# Mutating a minibinder against endoribonuclease YbeY

The target is endoribonuclease YbeY from Heteroscleromorpha, or possibly one domain of it: MRGMPVWLKNLQSSVRFGEHLLRLQTNFILGLAGAGRYDVSVVCVESESIRNLNRVYRNVDRATDVLAFPYHEDTEPGALPPVQEEREEDYNLGDVILGISVIREECEREGVKLGHRLPVIFTHGLCHLLGYRHSTPSLTEQMYRREKALLTAFNNSFGTHVAPLTSETNY

The starting binder has 70 residues: EEDYDDYYEEVDKFIAEFEKVLKKAMEKGDDENRTEYIEEKIKELAKKYGLDDDTLKYFLSLFKPIISRR

A model of the two together, with the target as the first chain:
Amino acid sequence: MRGMPVWLKNLQSSVRFGEHLLRLQTNFILGLAGAGRYDVSVVCVESESIRNLNRVYRNVDRATDVLAFPYHEDTEPGALPPVQEEREEDYNLGDVILGISVIREECEREGVKLGHRLPVIFTHGLCHLLGYRHSTPSLTEQMYRREKALLTAFNNSFGTHVAPLTSETNY
Amino acid sequence: EEDYDDYYEEVDKFIAEFEKVLKKAMEKGDDENRTEYIEEKIKELAKKYGLDDDTLKYFLSLFKPIISRR
Repeated sequence: MRGMPVWLKNLQSSVRFGEHLLRLQTNFILGLAGAGRYDVSVVCVESESIRNLNRVYRNVDRATDVLAFPYHEDTEPGALPPVQEEREEDYNLGDVILGISVIREECEREGVKLGHRLPVIFTHGLCHLLGYRHSTPSLTEQMYRREKALLTAFNNSFGTHVAPLTSETNY
Repeated sequence: EEDYDDYYEEVDKFIAEFEKVLKKAMEKGDDENRTEYIEEKIKELAKKYGLDDDTLKYFLSLFKPIISRR
């Protein structure tokens, strides 16, 4: 029952992308994080939808590449939330919302492939679900190290060369 | 733009088609022939979509948690 912990729903049609591949990659990364017992929702949305979510929940009226909504709000970075075996909701880590058009535009500006960026953006969102932050230099370094560890393992497994979204020097 | 993501399109089609094969195989109950059937189909689909050996190993590892039997 825990063999496919990532539930991915594509609710946008503006950009064609490999949604089946992304679902498998996100499940793999969740396993690398040691969180394979938990469930994550990945929702791919139009730019206006993620803009509205950003405005309502973050007070920022701007489309963004990713939003993360942790189910467990007080998780310490690197610690998995405690679960009661019979409470299904305790296995829910939360939602990662992807603004696919925004990500594609960023990729075009940077000269990178969308398919290479999507697992990086998910990893960033997953780290937020796991309690990581980047609001101070110390927290940013902690989050960067976690993202780098996960993406290094990902790269080693699949021959890719993707890098963390969180900058070592800024955030 | 089409060429930018062409590789991922073929890989994604492979994944979508193989997931349907897995679903059907798992619905028919479990036996030794199911595993051999799945392995035959993944090789067939890998050839159809032009996946090299390294890419095939990548997808086998992604499918491993799903293919595992109790």

The site on the target includes hydrophobic helix residues (L21, L24, F28, L32, F158) along with the polar H20 and R23. Loops contribute R2 to P5, R16 to G18, G36 to D39, and K113, which leads into a helix carrying G115 and H116.

All the structures and effects here come from comparing computer predictions, and nothing has been measured. Each variant is built on the baseline, meaning the best design so far, and judged against it. The first baseline is the starting binder, which has no reliable placement on the target.

## 1. E2->G

Predicted affinity is essentially unchanged. Glycine removes a negative charge and adds flexibility to the binder's N-terminal loop, but the placement stays uncertain, leaving no contacts to interpret. The mutation is not kept.

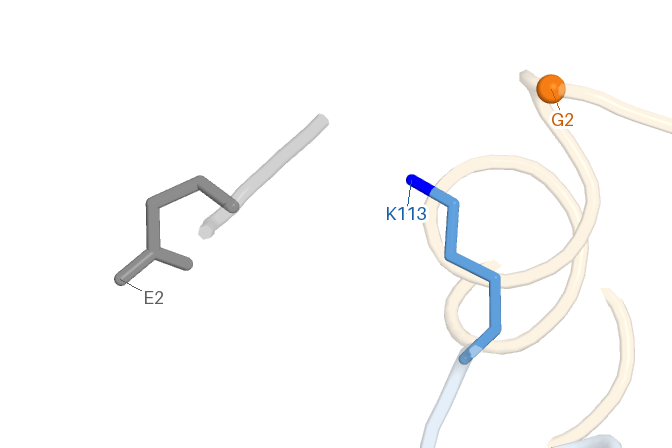
E2->G near target K113, with the old binder overlaid on the new pose; in the close-ups, old side chains are gray, new ones orange and target residues blue. Throughout, dashed lines are the polar contacts of just the one model drawn; the text follows the consensus of the predictions, so the two can differ.

## 2. Y8->F + I66->A

This pair is predicted to diminish binding. It takes a hydroxyl from the binder's N-terminal loop and most of a hydrophobic side chain from helix 3. Neither design docks convincingly, and the loss can't be assigned to either mutation.

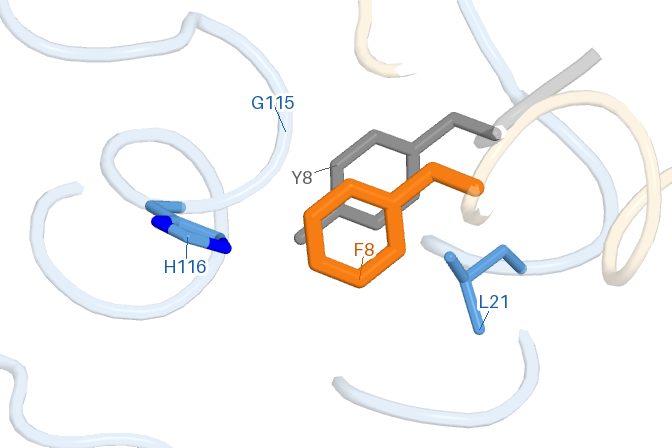
Y8->F with target L21, G115 and H116.

## 3. E9->K + I66->L

The calculation is indifferent to this variant. One mutation reverses a charge in binder helix 1, and the other moves the branch point of a side chain in helix 3. The binding mode remains unresolved, and both are dropped.

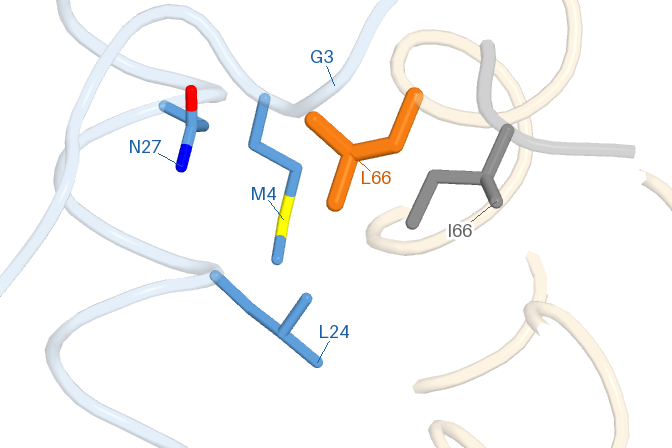
I66->L with target G3, M4, L24 and N27.

## 4. E1->D

Predicted binding stays about level. Aspartate keeps the charge on a shorter side chain and makes no consistent contact with the target, which fits a neutral result. The starting binder remains the baseline.

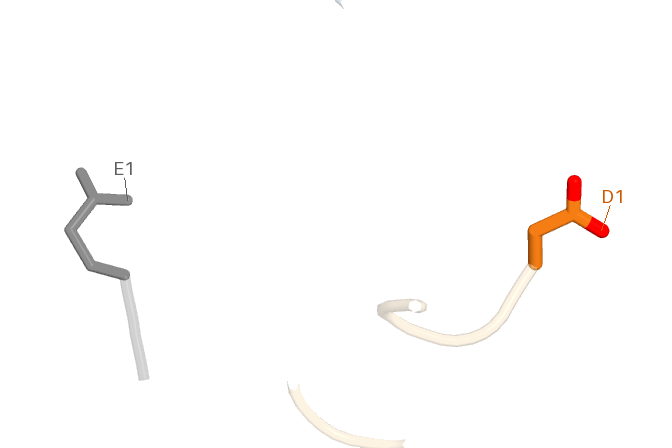
E1->D, with the old binder overlaid on the new pose and no target residue near enough to draw.

## 5. L62->M

There is no appreciable change in predicted affinity. A branched hydrophobic residue in binder helix 3 becomes a longer, more flexible one, without settling where the binder sits. Leucine stays.

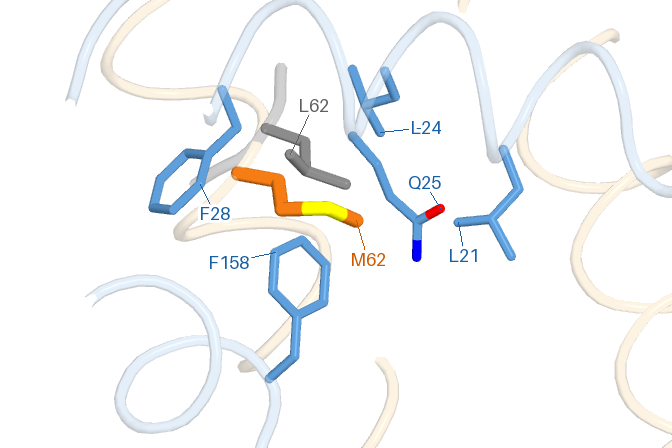
L62->M with target L21, L24, Q25, F28 and F158.

## 6. I15->H

Predicted affinity falls. Histidine puts a polar ring in place of an aliphatic side chain in binder helix 1. The position may prefer something hydrophobic, though neither design offers a trustworthy pose to check that against.

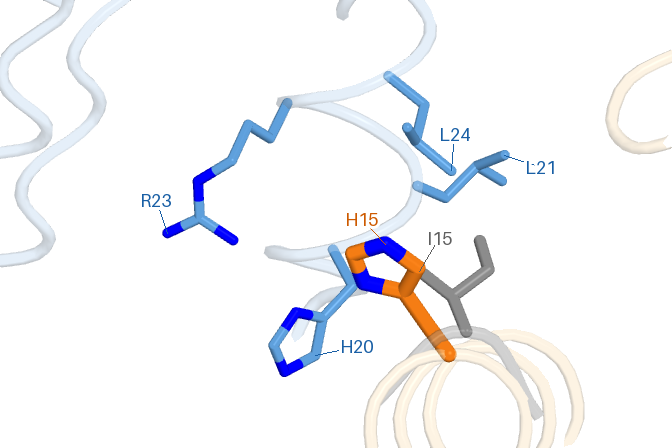
I15->H with target H20, L21, R23 and L24.

## 7. D12->I + E19->D

The calculation disfavors this pair. Binder helix 1 loses a carboxylate at position 12 and has another shortened at position 19. With the docking still uncertain, contacts can't explain the loss, and the baseline stands.

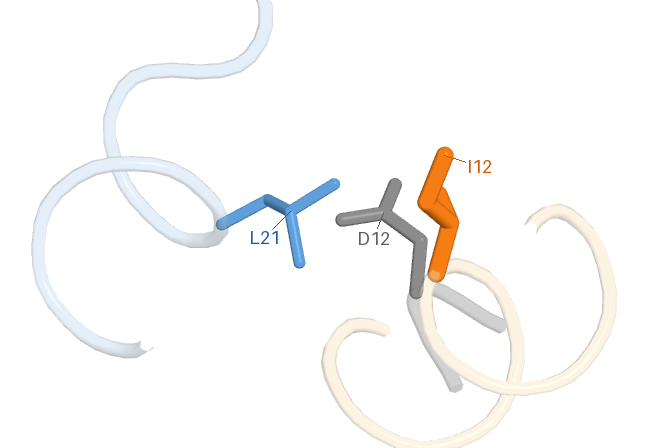
D12->I near target L21, with the old binder overlaid on the new pose.

## 8. D5->G

This mutation is predicted to boost binding, and it becomes the baseline. The binder now has a defined pose, in which the backbone of G5 hydrogen-bonds to the backbone of target G115 and also to target H116.

With no side chain, glycine can approach a surface closely and adopt backbone angles that are costly for other residues. Either property could help this loop lie against the target, and shedding the charge may also contribute. A residue can serve an interface entirely through its main chain.

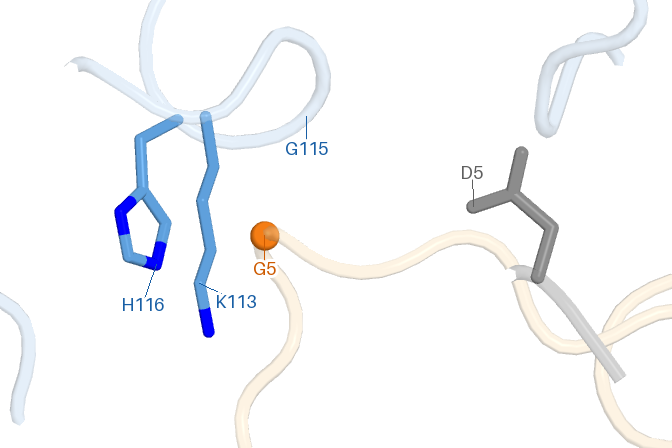
D5->G with target K113, G115 and H116, the old binder overlaid on the new pose.

## 9. E19->T + S61->N

Predicted affinity falls sharply. In the baseline, binder E19 forms a salt bridge with target R23, while binder S61 only grazes target F28 and F158. The variant can no longer be placed reliably.

Threonine is short and neutral, so it can't replace that salt bridge. This makes E19->T the likelier culprit, although the pair doesn't isolate it.

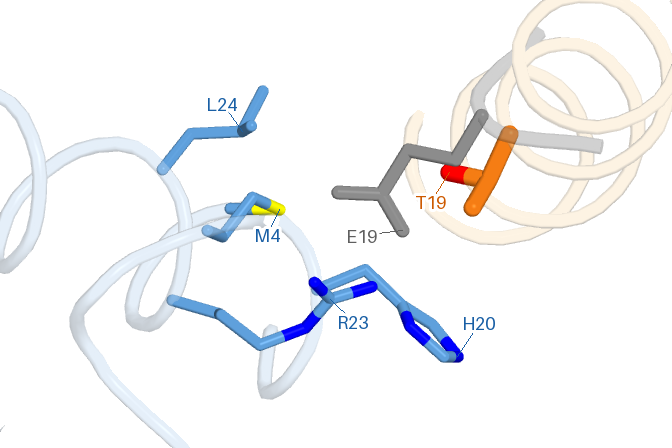
E19->T with target M4, H20, R23 and L24, the variant overlaid on the baseline's pose.

## 10. D12->N + F63->V

This variant is strongly disfavored by the calculation. In the baseline, binder D12 rests against target G18 and H20 and hydrogen-bonds to the backbone of H20 and L21, while binder F63 lies against target L24. After the mutations, the defined pose is gone.

D12 appears to cap the start of a target helix, where exposed backbone NH groups welcome a negative charge. Neutral asparagine should do that less well, and valine may be too short to reach L24. Either or both could account for the loss.

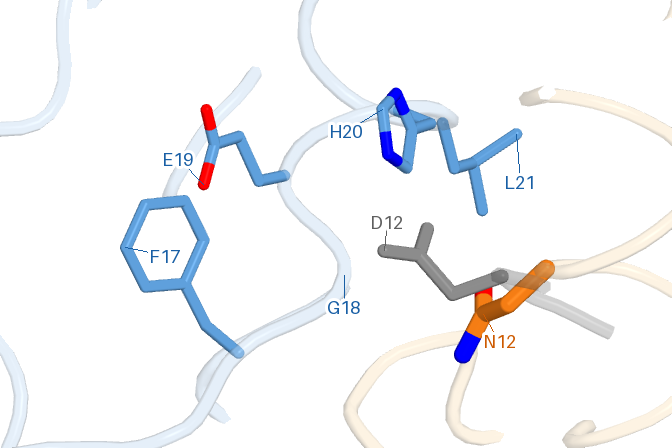
D12->N with target F17, G18, E19, H20 and L21.

## 11. Y4->F + L62->A

Predicted affinity rises, and both mutations join G5 in the baseline. Binder Y4 only brushes target L21, G115, H116 and T160, whereas F4 settles against L21 and F158. Removing the hydroxyl plausibly suits that nonpolar patch.

Binder L62 contacts target L24, Q25, F28 and F158, and the smaller A62 keeps only F158. Meanwhile, binder F59 gains contact with target L24, and the backbone of binder D3 gains a hydrogen bond to target H116. Trimming one side chain may let others seat better, but the credit belongs to the pair.

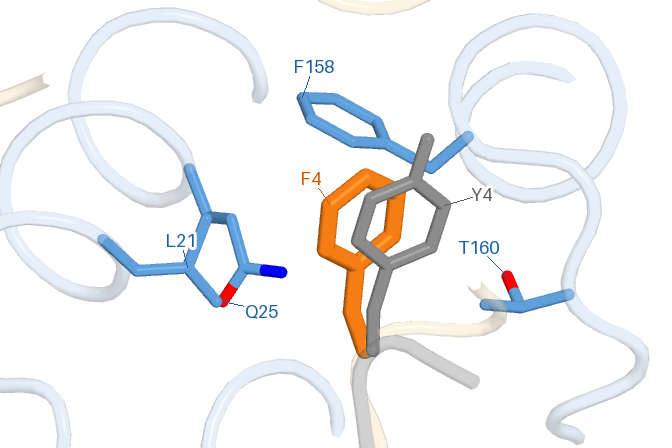
Y4->F with target L21, Q25, F158 and T160.

## 12. P65->F

This mutation is predicted to boost binding greatly and is carried forward. Binder P65 makes only glancing contact with target F28, while F65 lies against F28, G31 and L32. Binder A62 also picks up target F28, and binder I66 picks up N27 and F28.

A glycine in a helix, such as target G31, leaves a shallow hollow that an aromatic ring can cover, here with hydrophobic neighbors beside it. Replacing proline also restores a backbone NH within binder helix 3. Both better packing and a more regular helix may therefore contribute.

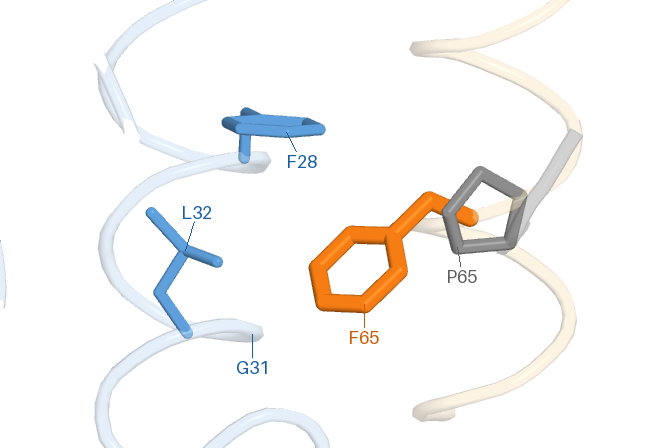
P65->F with target F28, G31 and L32.

## 13. E19->I

Predicted affinity falls steeply. Binder I19 touches target M4 and R23, but the salt bridge to R23 is gone. The binder's N-terminal loop also rearranges: E2 meets target R16, and D3 trades its hydrogen bond to target H116 for contact with K113 and a bond to the L114 backbone. Binder F4 loses target L21 and F158.

This single mutation shows that position 19 matters in its own right. Nonpolar contact with the arginine seems a poor substitute for pairing with its charge.

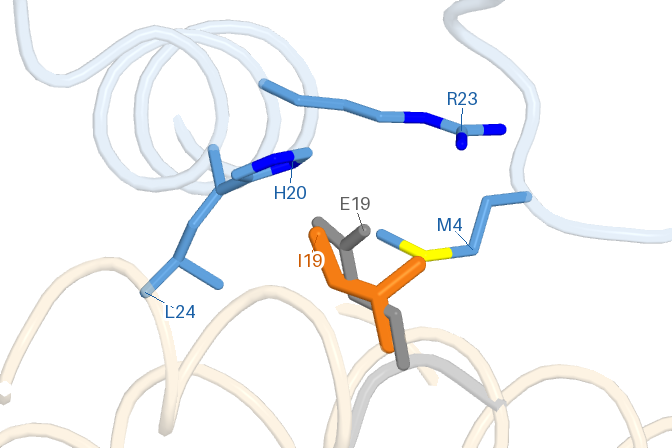
E19->I with target M4, H20, R23 and L24.

## 14. I15->V + A25->R

Together these are predicted to diminish binding. Binder V15 touches the same target residues as I15 (H20, L21 and L24), and position 25 has no lasting target contact in either form. Elsewhere, binder M26 and R70 gain contact with target M4 and R2 respectively, while binder D12 loses its hydrogen bond to the backbone of target E19.

Valine is one carbon smaller and may fill the space less snugly, but an indirect effect of the new arginine can't be excluded.

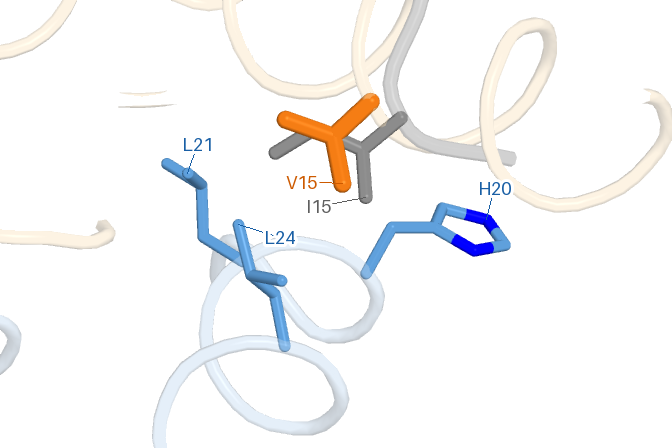
I15->V with target H20, L21 and L24.

## 15. E19->I + R69->Q

The calculation disfavors this pair by a wide margin. Binder I19 contacts target M4 in place of the salt bridge to R23, and binder Q69 sits against target G31 just as R69 does. The hydrogen bond from binder D3 to target H116 is lost. Since E19->I is very costly alone, it probably explains much of this result.

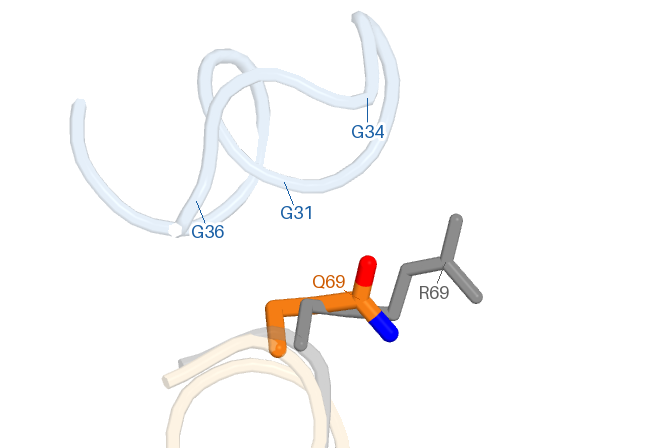
R69->Q with target G31, G34 and G36.

## 16. M26->L

Predicted affinity holds roughly steady. Binder M26 skims target R2 and M4, whereas L26 rests on target M1. Chain ends are often mobile, so exchanging contacts at the target's N-terminus may count for little. The baseline keeps methionine.

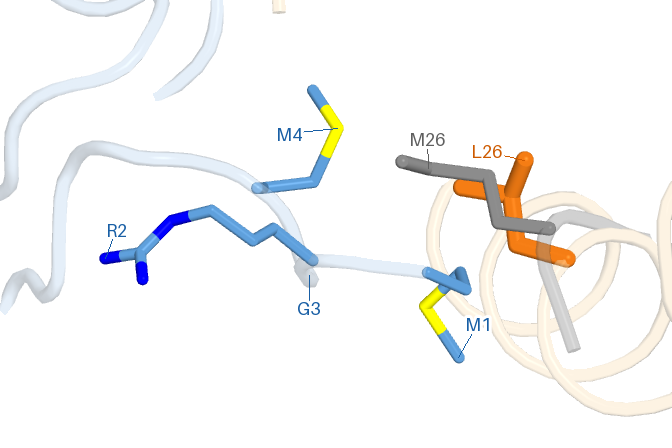
M26->L with target M1, R2, G3 and M4.

## 17. R69->Q

On its own, this mutation is predicted to diminish binding. Both side chains contact target G31, and binder F59 gains target F158. However, binder D3 and G5 lose their backbone hydrogen bonds to target H116, and G5 also loses its bond to target G115.

Loosening that loop could explain the drop, but the local contacts don't show why a mutation in helix 3 would cause it.

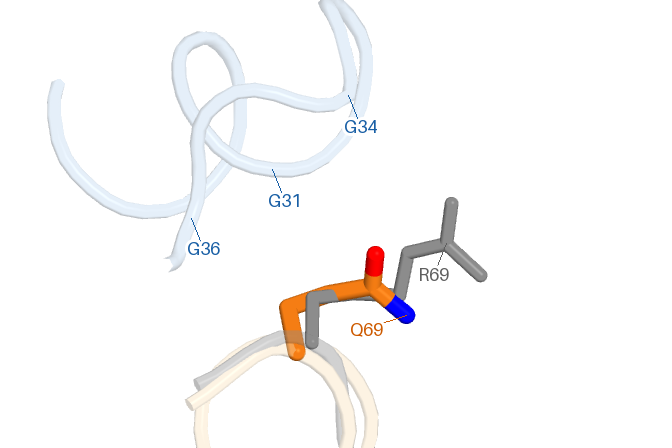
R69->Q beside target G31, G34 and G36.

## 18. A16->K

Predicted affinity falls, so alanine stays. Both residues contact target H20, and the variant loses the hydrogen bond from binder D3 to target H116. A long, positive side chain may fit poorly against a target helix that carries H20 and R23, though the contacts don't establish this.

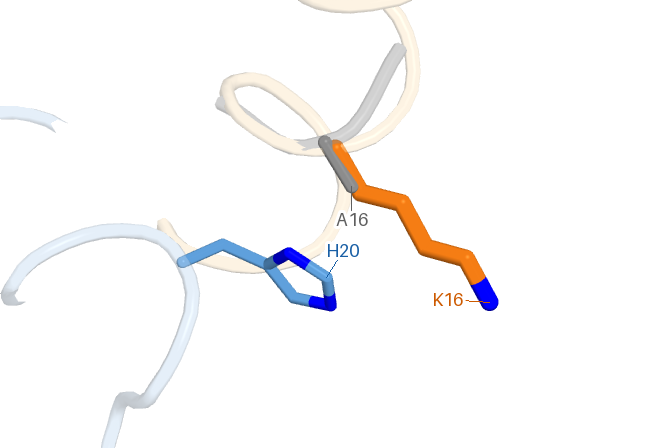
A16->K with target H20.

## The final design

The best design overall is variant 12, which carries Y4->F + D5->G + L62->A + P65->F. Its modelled interface is confident, and its predicted binding is far better than that of the start.

Its sequence is: EEDFGDYYEEVDKFIAEFEKVLKKAMEKGDDENRTEYIEEKIKELAKKYGLDDDTLKYFLSAFKFIISRR

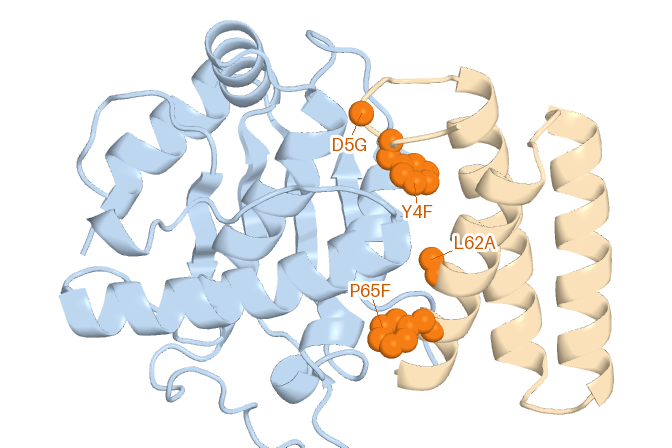
The whole final complex, with the target pale blue, the binder pale orange and the side chains that differ from the start as orange spheres.

## What this target wants from a binder

The predictions favor a hydrophobic center with well-matched side chain sizes. The clearest gain comes from an aromatic ring at binder position 65, covering target F28, G31 and L32. Binder F4, I15, Y58, F59, A62, F63 and I66 together cover target L21, L24, F28 and F158. Phenylalanine at 4 and a small residue at 62 are favored as a pair, with their separate effects unknown.

Around that center, the calculation favors an acidic residue at binder position 19, where glutamate reaches target R23, and glycine at 5, whose backbone meets target G115 and H116. Aspartate at 12 appears to cap a target helix, although it is only ever mutated alongside another residue. The final model also has salt bridges from binder D3 and D6 to target K113, binder E9 to target R16, and binder R70 to target D39, none tested individually.

Above all, the predictions argue against removing the charge at binder position 19. They also disfavor histidine at 15, lysine at 16, glutamine at 69, and the combination D12->N + F63->V. Several disfavored variants keep their local contacts while losing hydrogen bonds elsewhere, so check the whole modelled interface after each mutation, especially where the binder's N-terminal loop meets target G115 and H116.